# Designing an antibody against a glutathione peroxidase

The target is a betaproteobacterial protein annotated as a glutathione peroxidase, and the sequence may cover only one domain. Its site spans a short helix, nearby strands and several loops.

Target sequence: MTDTPARPEMPDRLSTDPRSPHHVRAIFEHDIGIRFNGKDRGDVAEYCISEGWIRVPAGKTVDRKGQPLLIKLKGTVEAYYR

Starting antibody Fv: VH: QVQLQESGPGLVKPSETLSLTCTVSGGSINKYWLYWGWIRQPPGKGLEWIGSIDYRGITAYNPSLKSRVTISVDTSKNQFSLKMNSMTAADTAVYYCARGLRSDGSFLGGSGGHYFSYWGQGTLVTVSS VL: QSALTQPPSVSGAPGQRVAISCTGSSANIGAGYKVHWYQQLPRTAPKLLIYGNNERYSGVPDRFSGSQSGTSASLVITGLQPEDEADYFCQSFDRSLEALVFGTGTKVTVL

Structure prediction before any mutation:
């Protein structure tokens, strides 16, 4: 008998960068949402709920390797599976 | 849950432009961590990456095709599209759209890669007079 | 000429082990770019099996495994089943071509 395992709880801190120690691959196999100050945002590169911040791209600016410049925004963070 | 569906003409005349649309359901296209790709496969042959786009409209193209390819995103319709100019018989293939994820911490427009976790069913495009 | 070369075919009887090589270069696998593997059943779209060299995607049986060493990678199927008869493609990034590259493909035949 094979059961689908329960999805992991959304962690306090999550990074979209697969090299980050805060990256949890199993979460990204699912459709997830992140709310900041009550509004869904699709541009979140990393969040931390307990410290109350998200990191997002600063416009379309990228470095020579195509990596976006990120800024930290302080506020209320919620993370969930859609 | 996430599903991708290609749509567009199955027959294109030589020298004309191919236009395909991928409709995404069961999830939003407007996510920082997702890439949206086009891959093709000539009948009985291997896979060729055409290009990918992110929610901001940042693109990466296979340099072998770049001069005649445009990929665009329409977040309001939850769709992304492929245009390929100057089609020839060599462009006859099944065209797939796919959802991509970063594999190496690299981003579109830089060095590095992504992989494709969900694929559409594909649509055969034949280039013939 | 492909940046990633695979044998055109491999075969095995049910229950046997088969291995599929993916031979790259210093511009791709040898530069540290990860290898991903896809299964393509006849007349269907590719399906992700392995990502990040050795991570099984959700729902993929544990008889599928991946590894990487040097400029090459390998997909291994143990306990071969009739439903494993398909084409298999590796995929990586090539910094010289500045492109995602797919391997030449391997047809697995279950005898």
């Amino acid at each position: 008998m094979t059961d689908t395992p329960a999805r992991p709880e959304m962690p306090d801190r999550l990074s979209t960068d697969p090299r980050s120690p805060h990256h949890v691959r199993a979460i990204f196999e699912h459709d997830i949402g992140i709310r900041f100050n009550g509004k869904d945002r699709g541009d979140v590169a990393e969040y931390c709920i307990s410290e109350g911040w998200i990191r997002v791209p600063a416009g379309k600016t990228v470095d020579r390797k195509g990596q976006p410049l990120l800024i930290k925004l302080k506020g209320t963070v919620e993370a969930y599976y859609r | 849950q996430v599903q991708l569906q290609e749509s567009g003409p199955g027959l294109v005349k030589p020298s004309e432009t191919l236009s395909l649309t991928c409709t995404v359901s069961g999830g939003s296209i407007n996510k920082y961590w997702l890439y949206w790709g086009w891959i093709r496969q000539p009948p009985g042959k291997g896979l060729e990456w055409i290009g990918s786009i992110d929610y901001r409209g940042i693109t990466a193209y296979n340099p072998s095709l770049k001069s005649r390819v445009t990929i665009s995103v329409d977040t309001s319709k939850n769709q992304f599209s492929l245009k390929m100019n100057s089609m020839t018989a060599a462009d006859t293939a099944v065209y797939y759209c796919a959802r991509g994820l970063r594999s190496d911490g690299s981003f579109l427009g830089g060095s590095g890669g992504h992989y494709f976790s969900y694929w559409g069913q594909g649509t055969l495009v034949t280039v013939s007079s | 000429q492909s940046a990633l070369t695979q044998p055109p075919s491999v075969s095995g009887a049910p229950g046997q082990r088969v291995a599929i090589s993916c031979t790259g270069s210093s511009a791709n696998i040898g530069a540290g770019y990860k290898v991903h593997w896809y299964q393509q059943l006849p007349r269907t779209a590719p399906k992700l099996l392995i990502y990040g060299n050795n991570e099984r995607y959700s729902g993929v049986p544990d008889r599928f495994s991946g590894s990487q060493s040097g400029t090459s990678a390998s997909l291994v199927i143990t306990g071969l089943q009739p439903e494993d008869e398909a084409d298999y493609f590796c995929q990586s990034f090539d910094r010289s071509l500045e492109a995602l590259v797919f391997g030449t493909g391997t047809k697995v035949t279950v005898l």

All structures and binding effects described here come from computer prediction, with no laboratory test behind them. Numbering is sequential along each chain rather than by an antibody scheme. Antibody residues are marked heavy or light, and unmarked residues belong to the target. Each step mutates the running best and is compared with it.

## The heavy-chain loops

Q: Heavy W33 in CDR-H1 rests against target T16, F28, I32 and I34, while heavy R99 in CDR-H3 grazes F28 and E29. What does heavy W33Y/R99W do?

A: It is predicted to impair binding, and no reliable pose emerges. Tyrosine may cover this hydrophobic patch less fully, but either mutation could be responsible.

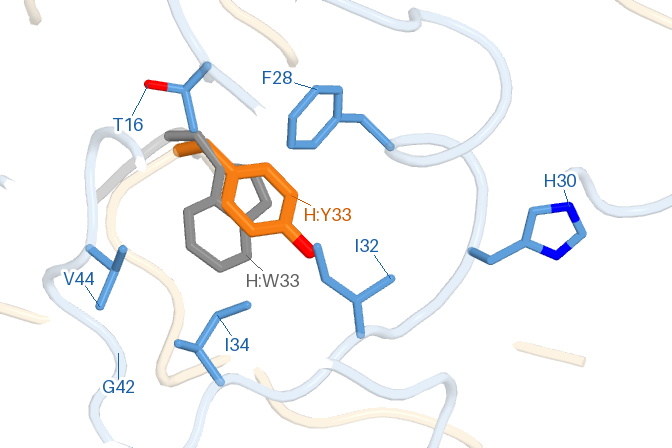
Heavy W33Y near target T16, F28, I32 and I34, with the old side chain gray, the new one orange and target residues blue. Only one of the repeated predictions is pictured each time, with dashes for its possible hydrogen bonds; the text counts only contacts that most of the models share.

Q: In CDR-H2, heavy Y55 lies against target D43, and heavy R56 makes a backbone hydrogen bond with K60. How does heavy Y55S/R56F fare?

A: This pair is predicted to impair binding. The pose is uncertain, so losing the ring beside D43 is only one possible cause.

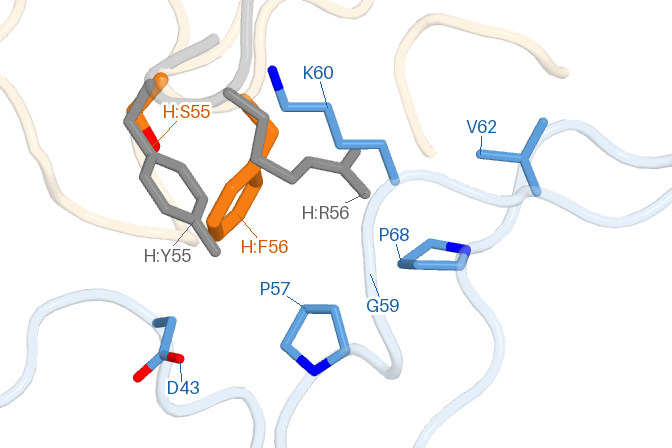
Heavy Y55S/R56F near target D43, P57 and K60.

Q: Heavy Y55 contacts target D43, and heavy D104 in CDR-H3 brushes P18. What follows from heavy Y55R/D104N?

A: The mutations are predicted to impair binding greatly, leaving no trustworthy pose. Arginine could in principle pair with D43, but no benefit shows in this combination.

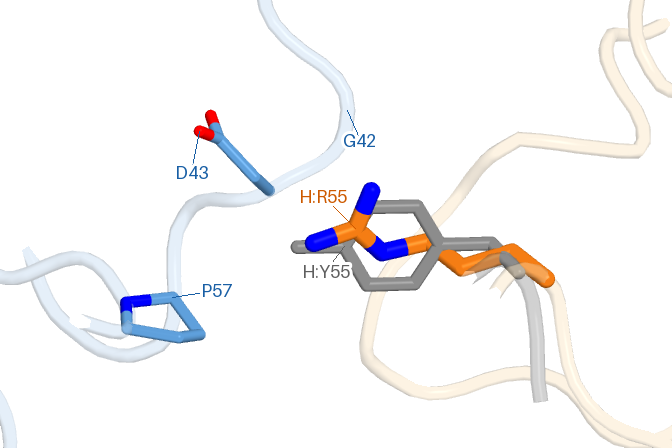
Heavy Y55R near target G42, D43 and P57.

Q: Heavy G105 in CDR-H3 skims target D17, R19 and Q67. What is the effect of heavy G105L?

A: Leucine is predicted to impair binding. It settles against R19 and Q67, but the heavy K31 salt bridge to D31, the heavy R56 bond to K60 and the heavy R102 contact with D17 disappear. The added bulk may shift the antibody on the target.

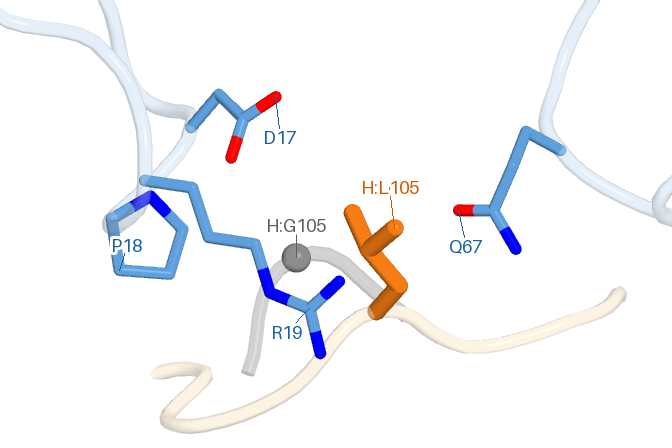
Heavy G105L near target D17, R19 and Q67.

Q: Heavy G26 in CDR-H1 has a faint contact with target D31. What about heavy G26A?

A: It is predicted to leave binding about the same and is not kept. Alanine stays peripheral, and a new salt bridge from light E55 to R25 brings no clear gain.

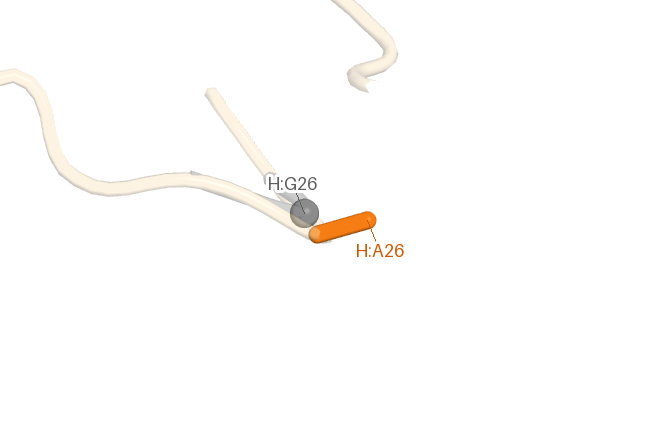
Heavy G26A, with no target residue close enough to draw.

Q: Heavy W33 covers target T16, F28, I32 and I34. What happens with heavy W33S alone?

A: It is predicted to impair binding severely, and no dependable pose is found. Together with the tyrosine variant, this suggests that the patch needs a large hydrophobic ring system.

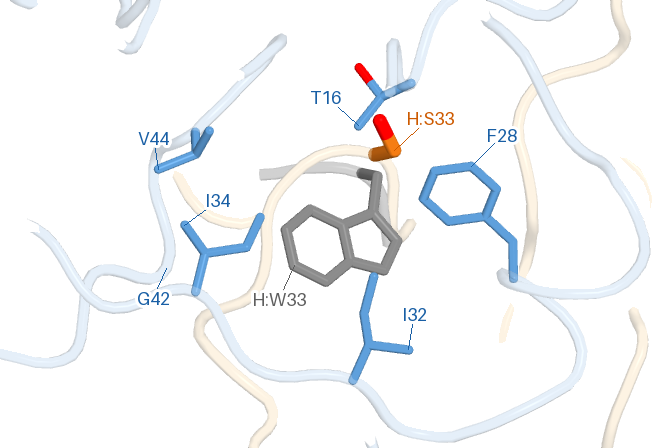
Heavy W33S, laid onto the earlier design's pose, near target T16, F28, I32 and I34.

Q: Heavy I58 in CDR-H2 only just reaches target K60. How does heavy I58S compare?

A: Predicted binding hardly changes, and the running best stands. Serine has no stable contact, and heavy Y32 loses touch with P68. This edge position seems to contribute little.

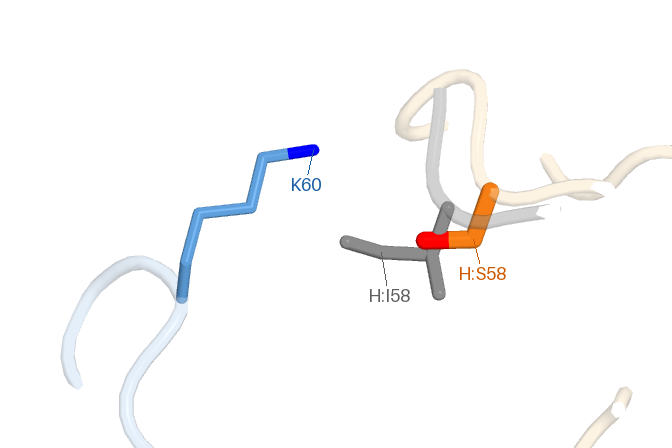
Heavy I58S near target K60.

Q: In CDR-H3, heavy S103 grazes target P18 and heavy Y115 grazes R25. What does heavy S103R/Y115F bring?

A: The pair is predicted to impair binding sharply. With no reliable pose, contacts cannot explain the result.

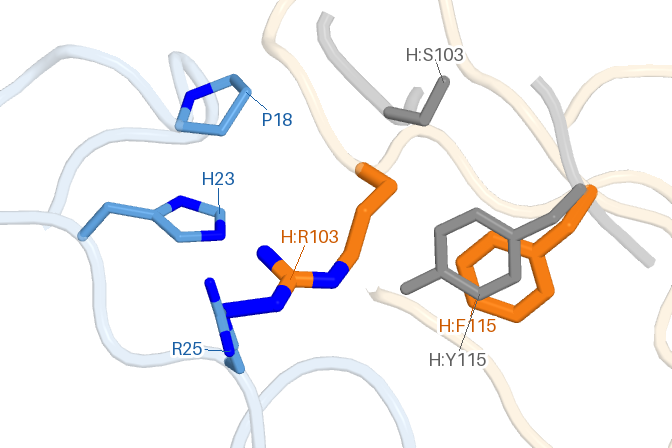
Heavy S103R/Y115F near target P18, H23 and R25.

## CDR-H1 and the light-chain contacts

Q: Heavy K31 forms a salt bridge with target D31 and hydrogen bonds to the I32 backbone, close to the like charge of R82. What does heavy K31R change?

A: It is predicted to improve binding and becomes the running best. Arginine keeps the same partners, while heavy R102 loses contact with D17. Its broad guanidinium group may bridge the acid and the backbone more comfortably, though the contacts do not show why.

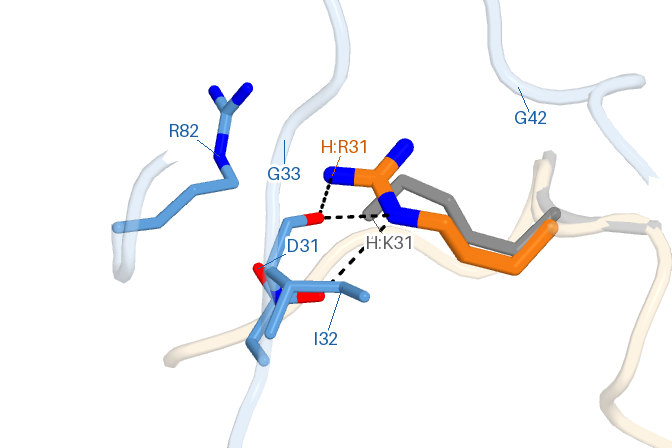
Heavy K31R near target D31, I32 and R82.

Q: Light Y51 in the framework leans on target R25, and light Y57 in CDR-L2 on E29. How does light Y51H/Y57L fare?

A: Together they are predicted to improve binding, and both carry forward. Each keeps its partner, while light S58 trades contact with P5 for a backbone hydrogen bond with E29. Smaller side chains may fit the helix better, but neither is tested alone.

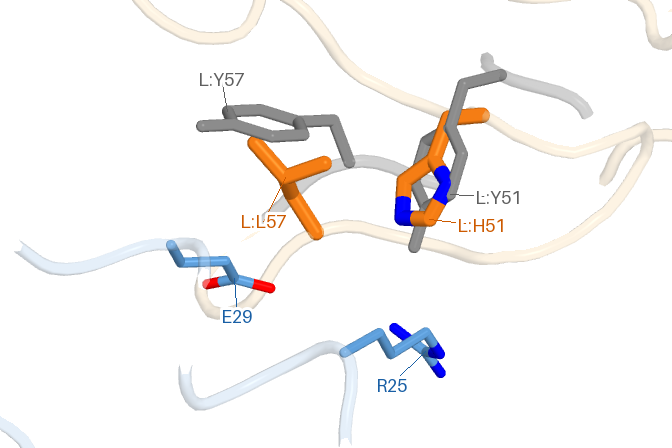
Light Y51H/Y57L near target R25 and E29.

Q: Heavy R31 binds target D31 and the I32 backbone, and heavy R56 now brushes G59, K60 and P68. What comes of heavy R31K/R56G?

A: This is predicted to impair binding greatly, and the pose becomes uncertain. Returning to lysine presumably gives up the earlier gain, and glycine may also loosen CDR-H2.

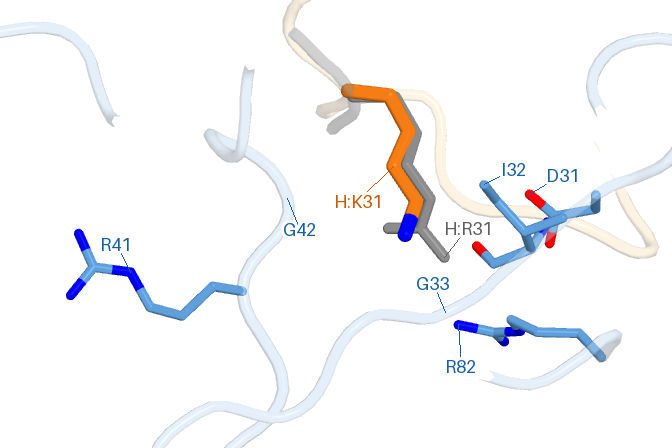
Heavy R31K, laid onto the earlier design's pose, near target D31, I32 and R82.

Q: Heavy Y32 nestles among target T16, D43, V44, A45, P57 and P68, with a backbone bond to G42. Light S58 hydrogen bonds with E29. What does heavy Y32Q with light S58Y do?

A: The combination is predicted to impair binding markedly. Glutamine keeps G42, D43 and A45 and hydrogen bonds to T16, but loses V44, P57 and P68. Light Y58 leaves E29 for D3, T4 and P5. The new contacts probably cannot replace the lost ring packing or E29 bonds.

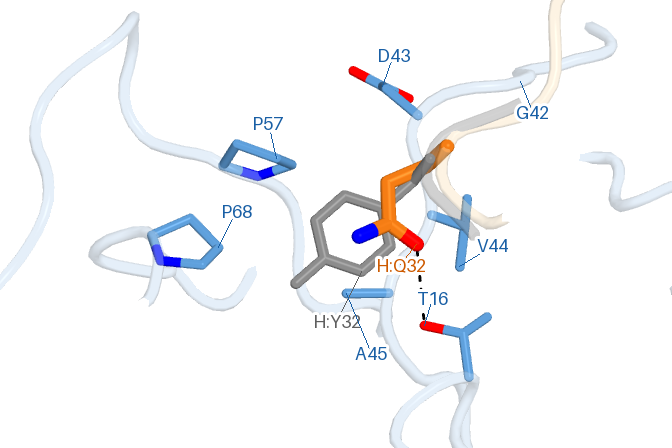
Heavy Y32Q near target T16, G42, D43, A45 and P57.

## CDR-H3 and its neighbours

Q: Heavy S103 skims target P18, and heavy Y118 hydrogen bonds to the E29 backbone. What about heavy S103G/Y118F?

A: The pair is predicted to impair binding strongly. Glycine still skims P18, but phenylalanine lacks the hydroxyl for the E29 bond, and heavy R102 loses a bond to the T16 backbone. Either the missing hydroxyl or a looser loop could be responsible.

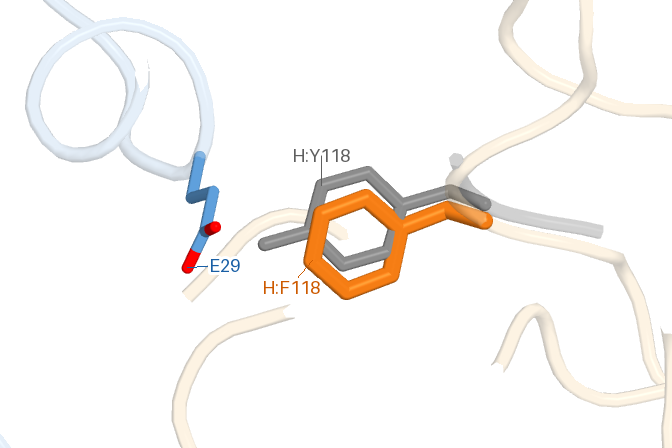
Heavy Y118F near target E29.

Q: Heavy Y32 sits among target T16, G42, D43, V44, A45, P57 and P68, while heavy Y115 now has no lasting contact. What follows from heavy Y32F/Y115D?

A: It is predicted to improve binding, giving a new running best. Phenylalanine retains the G42 backbone bond and contact with D43, A45 and P57. Aspartate forms a salt bridge with R25, which heavy L101 now also touches, although light E55 loses R25 and light S58 its E29 bonds. The charge pair is a plausible cause, but it is not isolated.

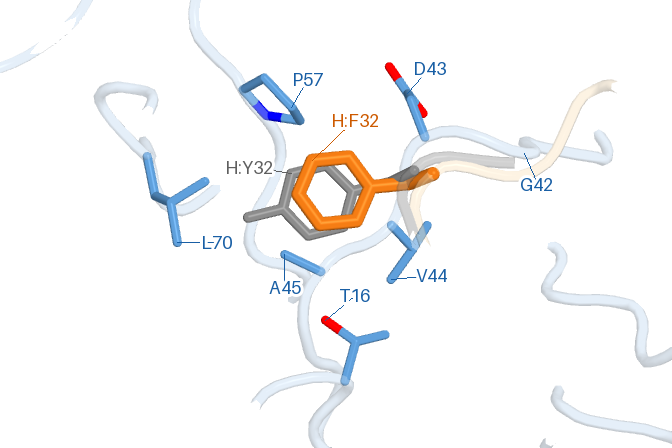
Heavy Y32F near target G42, D43, A45 and P57.

Q: Heavy L101 lies against target R25 and F28, and heavy D115 pairs with R25. How does heavy L101Q/D115S compare?

A: These mutations are predicted to impair binding. Glutamine only grazes F28 and serine has no stable partner, though light S58 regains a bond to E29. Losing both hydrophobic and ionic contact with the helix is the likely cost.

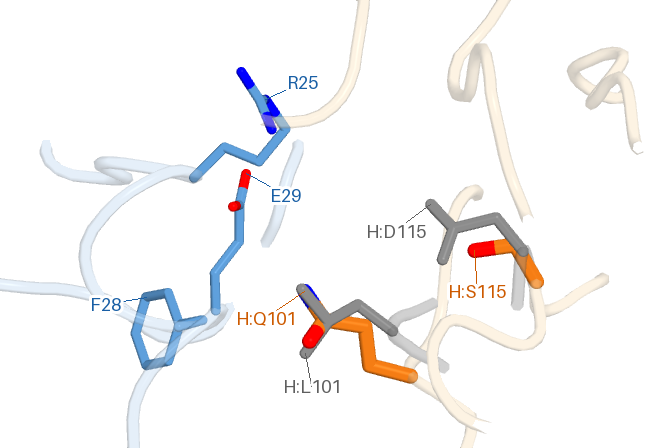
Heavy L101Q/D115S near target R25, F28 and E29.

Q: Heavy S106 brushes target Q67, and heavy D115 forms a salt bridge with R25. What does heavy S106D/D115R produce?

A: It is predicted to impair binding severely. Heavy D106 gains a salt bridge with R19, but heavy R115 merely grazes E29. Hydrogen bonds from heavy R99 to F28, heavy Y118 to E29 and light H51 to R25 vanish. Reversing the charge near R25 may unsettle this whole region.

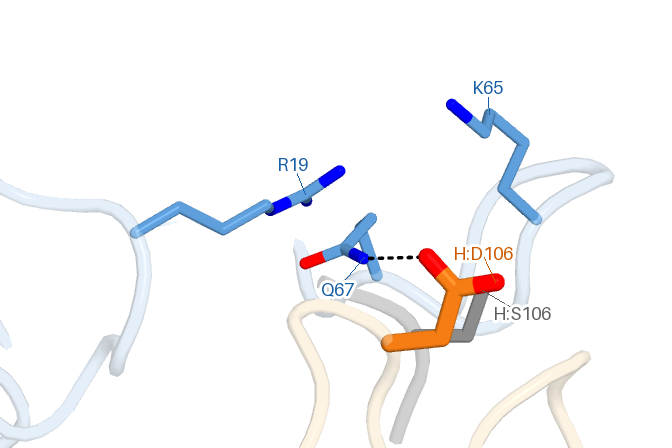
Heavy S106D near target R19, K65 and Q67.

Q: Heavy G27 skims target D31, while heavy R99 now bonds to the F28 backbone and forms a salt bridge with E29. What is the effect of heavy G27A/R99D?

A: The step is predicted to impair binding greatly. Alanine touches D31 more closely, but aspartate makes no steady contact, and new bonds from heavy S117 and light S58 do not compensate. An acid is probably unwelcome beside E29.

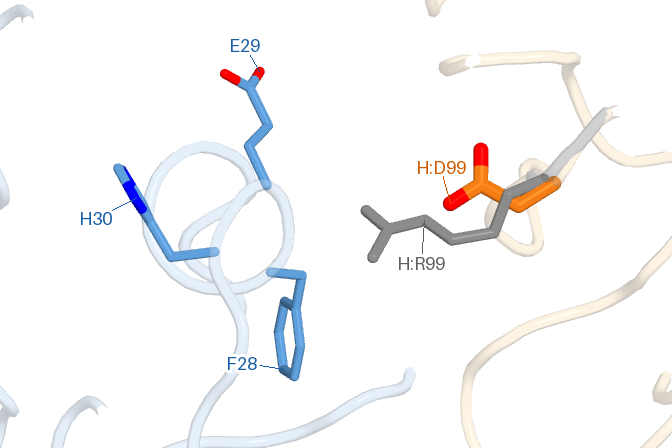
Heavy R99D near target F28, E29 and H30.

Q: Heavy Y55 meets target D43, and heavy R102 lies along D17 and P18. What happens with heavy Y55F/R102T?

A: This is predicted to impair binding, despite new backbone hydrogen bonds elsewhere with G59 and R19. Phenylalanine keeps D43, while threonine reaches only P18. Losing a positive charge near D17 may matter, as may the missing tyrosine hydroxyl.

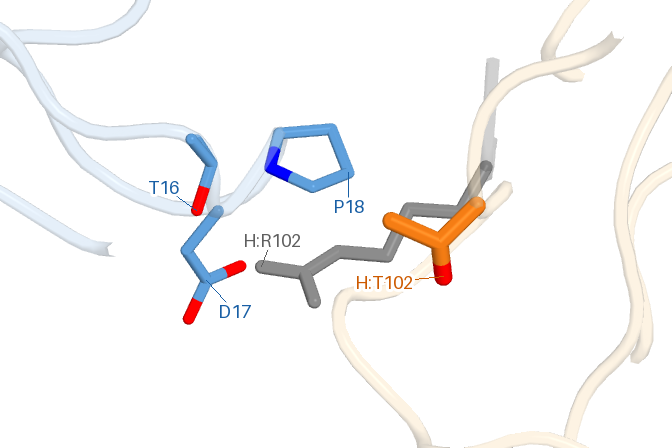
Heavy R102T near target T16, D17 and P18.

## The whole interface

The overall best carries heavy K31R/Y32F/Y115D and light Y51H/Y57L. It is predicted to improve binding greatly over the start, with a confidently modelled interface.

Final antibody Fv: VH: QVQLQESGPGLVKPSETLSLTCTVSGGSINRFWLYWGWIRQPPGKGLEWIGSIDYRGITAYNPSLKSRVTISVDTSKNQFSLKMNSMTAADTAVYYCARGLRSDGSFLGGSGGHDFSYWGQGTLVTVSS VL: QSALTQPPSVSGAPGQRVAISCTGSSANIGAGYKVHWYQQLPRTAPKLLIHGNNERLSGVPDRFSGSQSGTSASLVITGLQPEDEADYFCQSFDRSLEALVFGTGTKVTVL

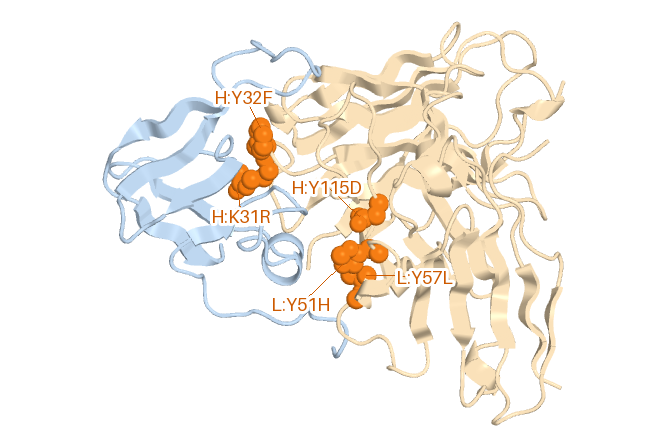
The final complex, with the target pale blue, the antibody pale orange and side chains that differ from the start as orange spheres.

The predictions favor tryptophan at heavy 33 over target F28, I32 and I34, an aromatic ring at heavy 32 against A45 and P57, and arginine at heavy 31 facing D31. Along the helix, they favor an acid at heavy 115 and leucine at heavy 101 for R25, with arginine at heavy 99 and tyrosine at heavy 118 for E29. Light H51 and light L57 complete that face. Much of this evidence comes from paired mutations, as does the case for keeping heavy Y55 and heavy R102.

They disfavor shrinking heavy W33, adding bulk at heavy G105, and placing like charges opposite R25 or E29. A new contact is seldom predicted to help when these central ones are lost.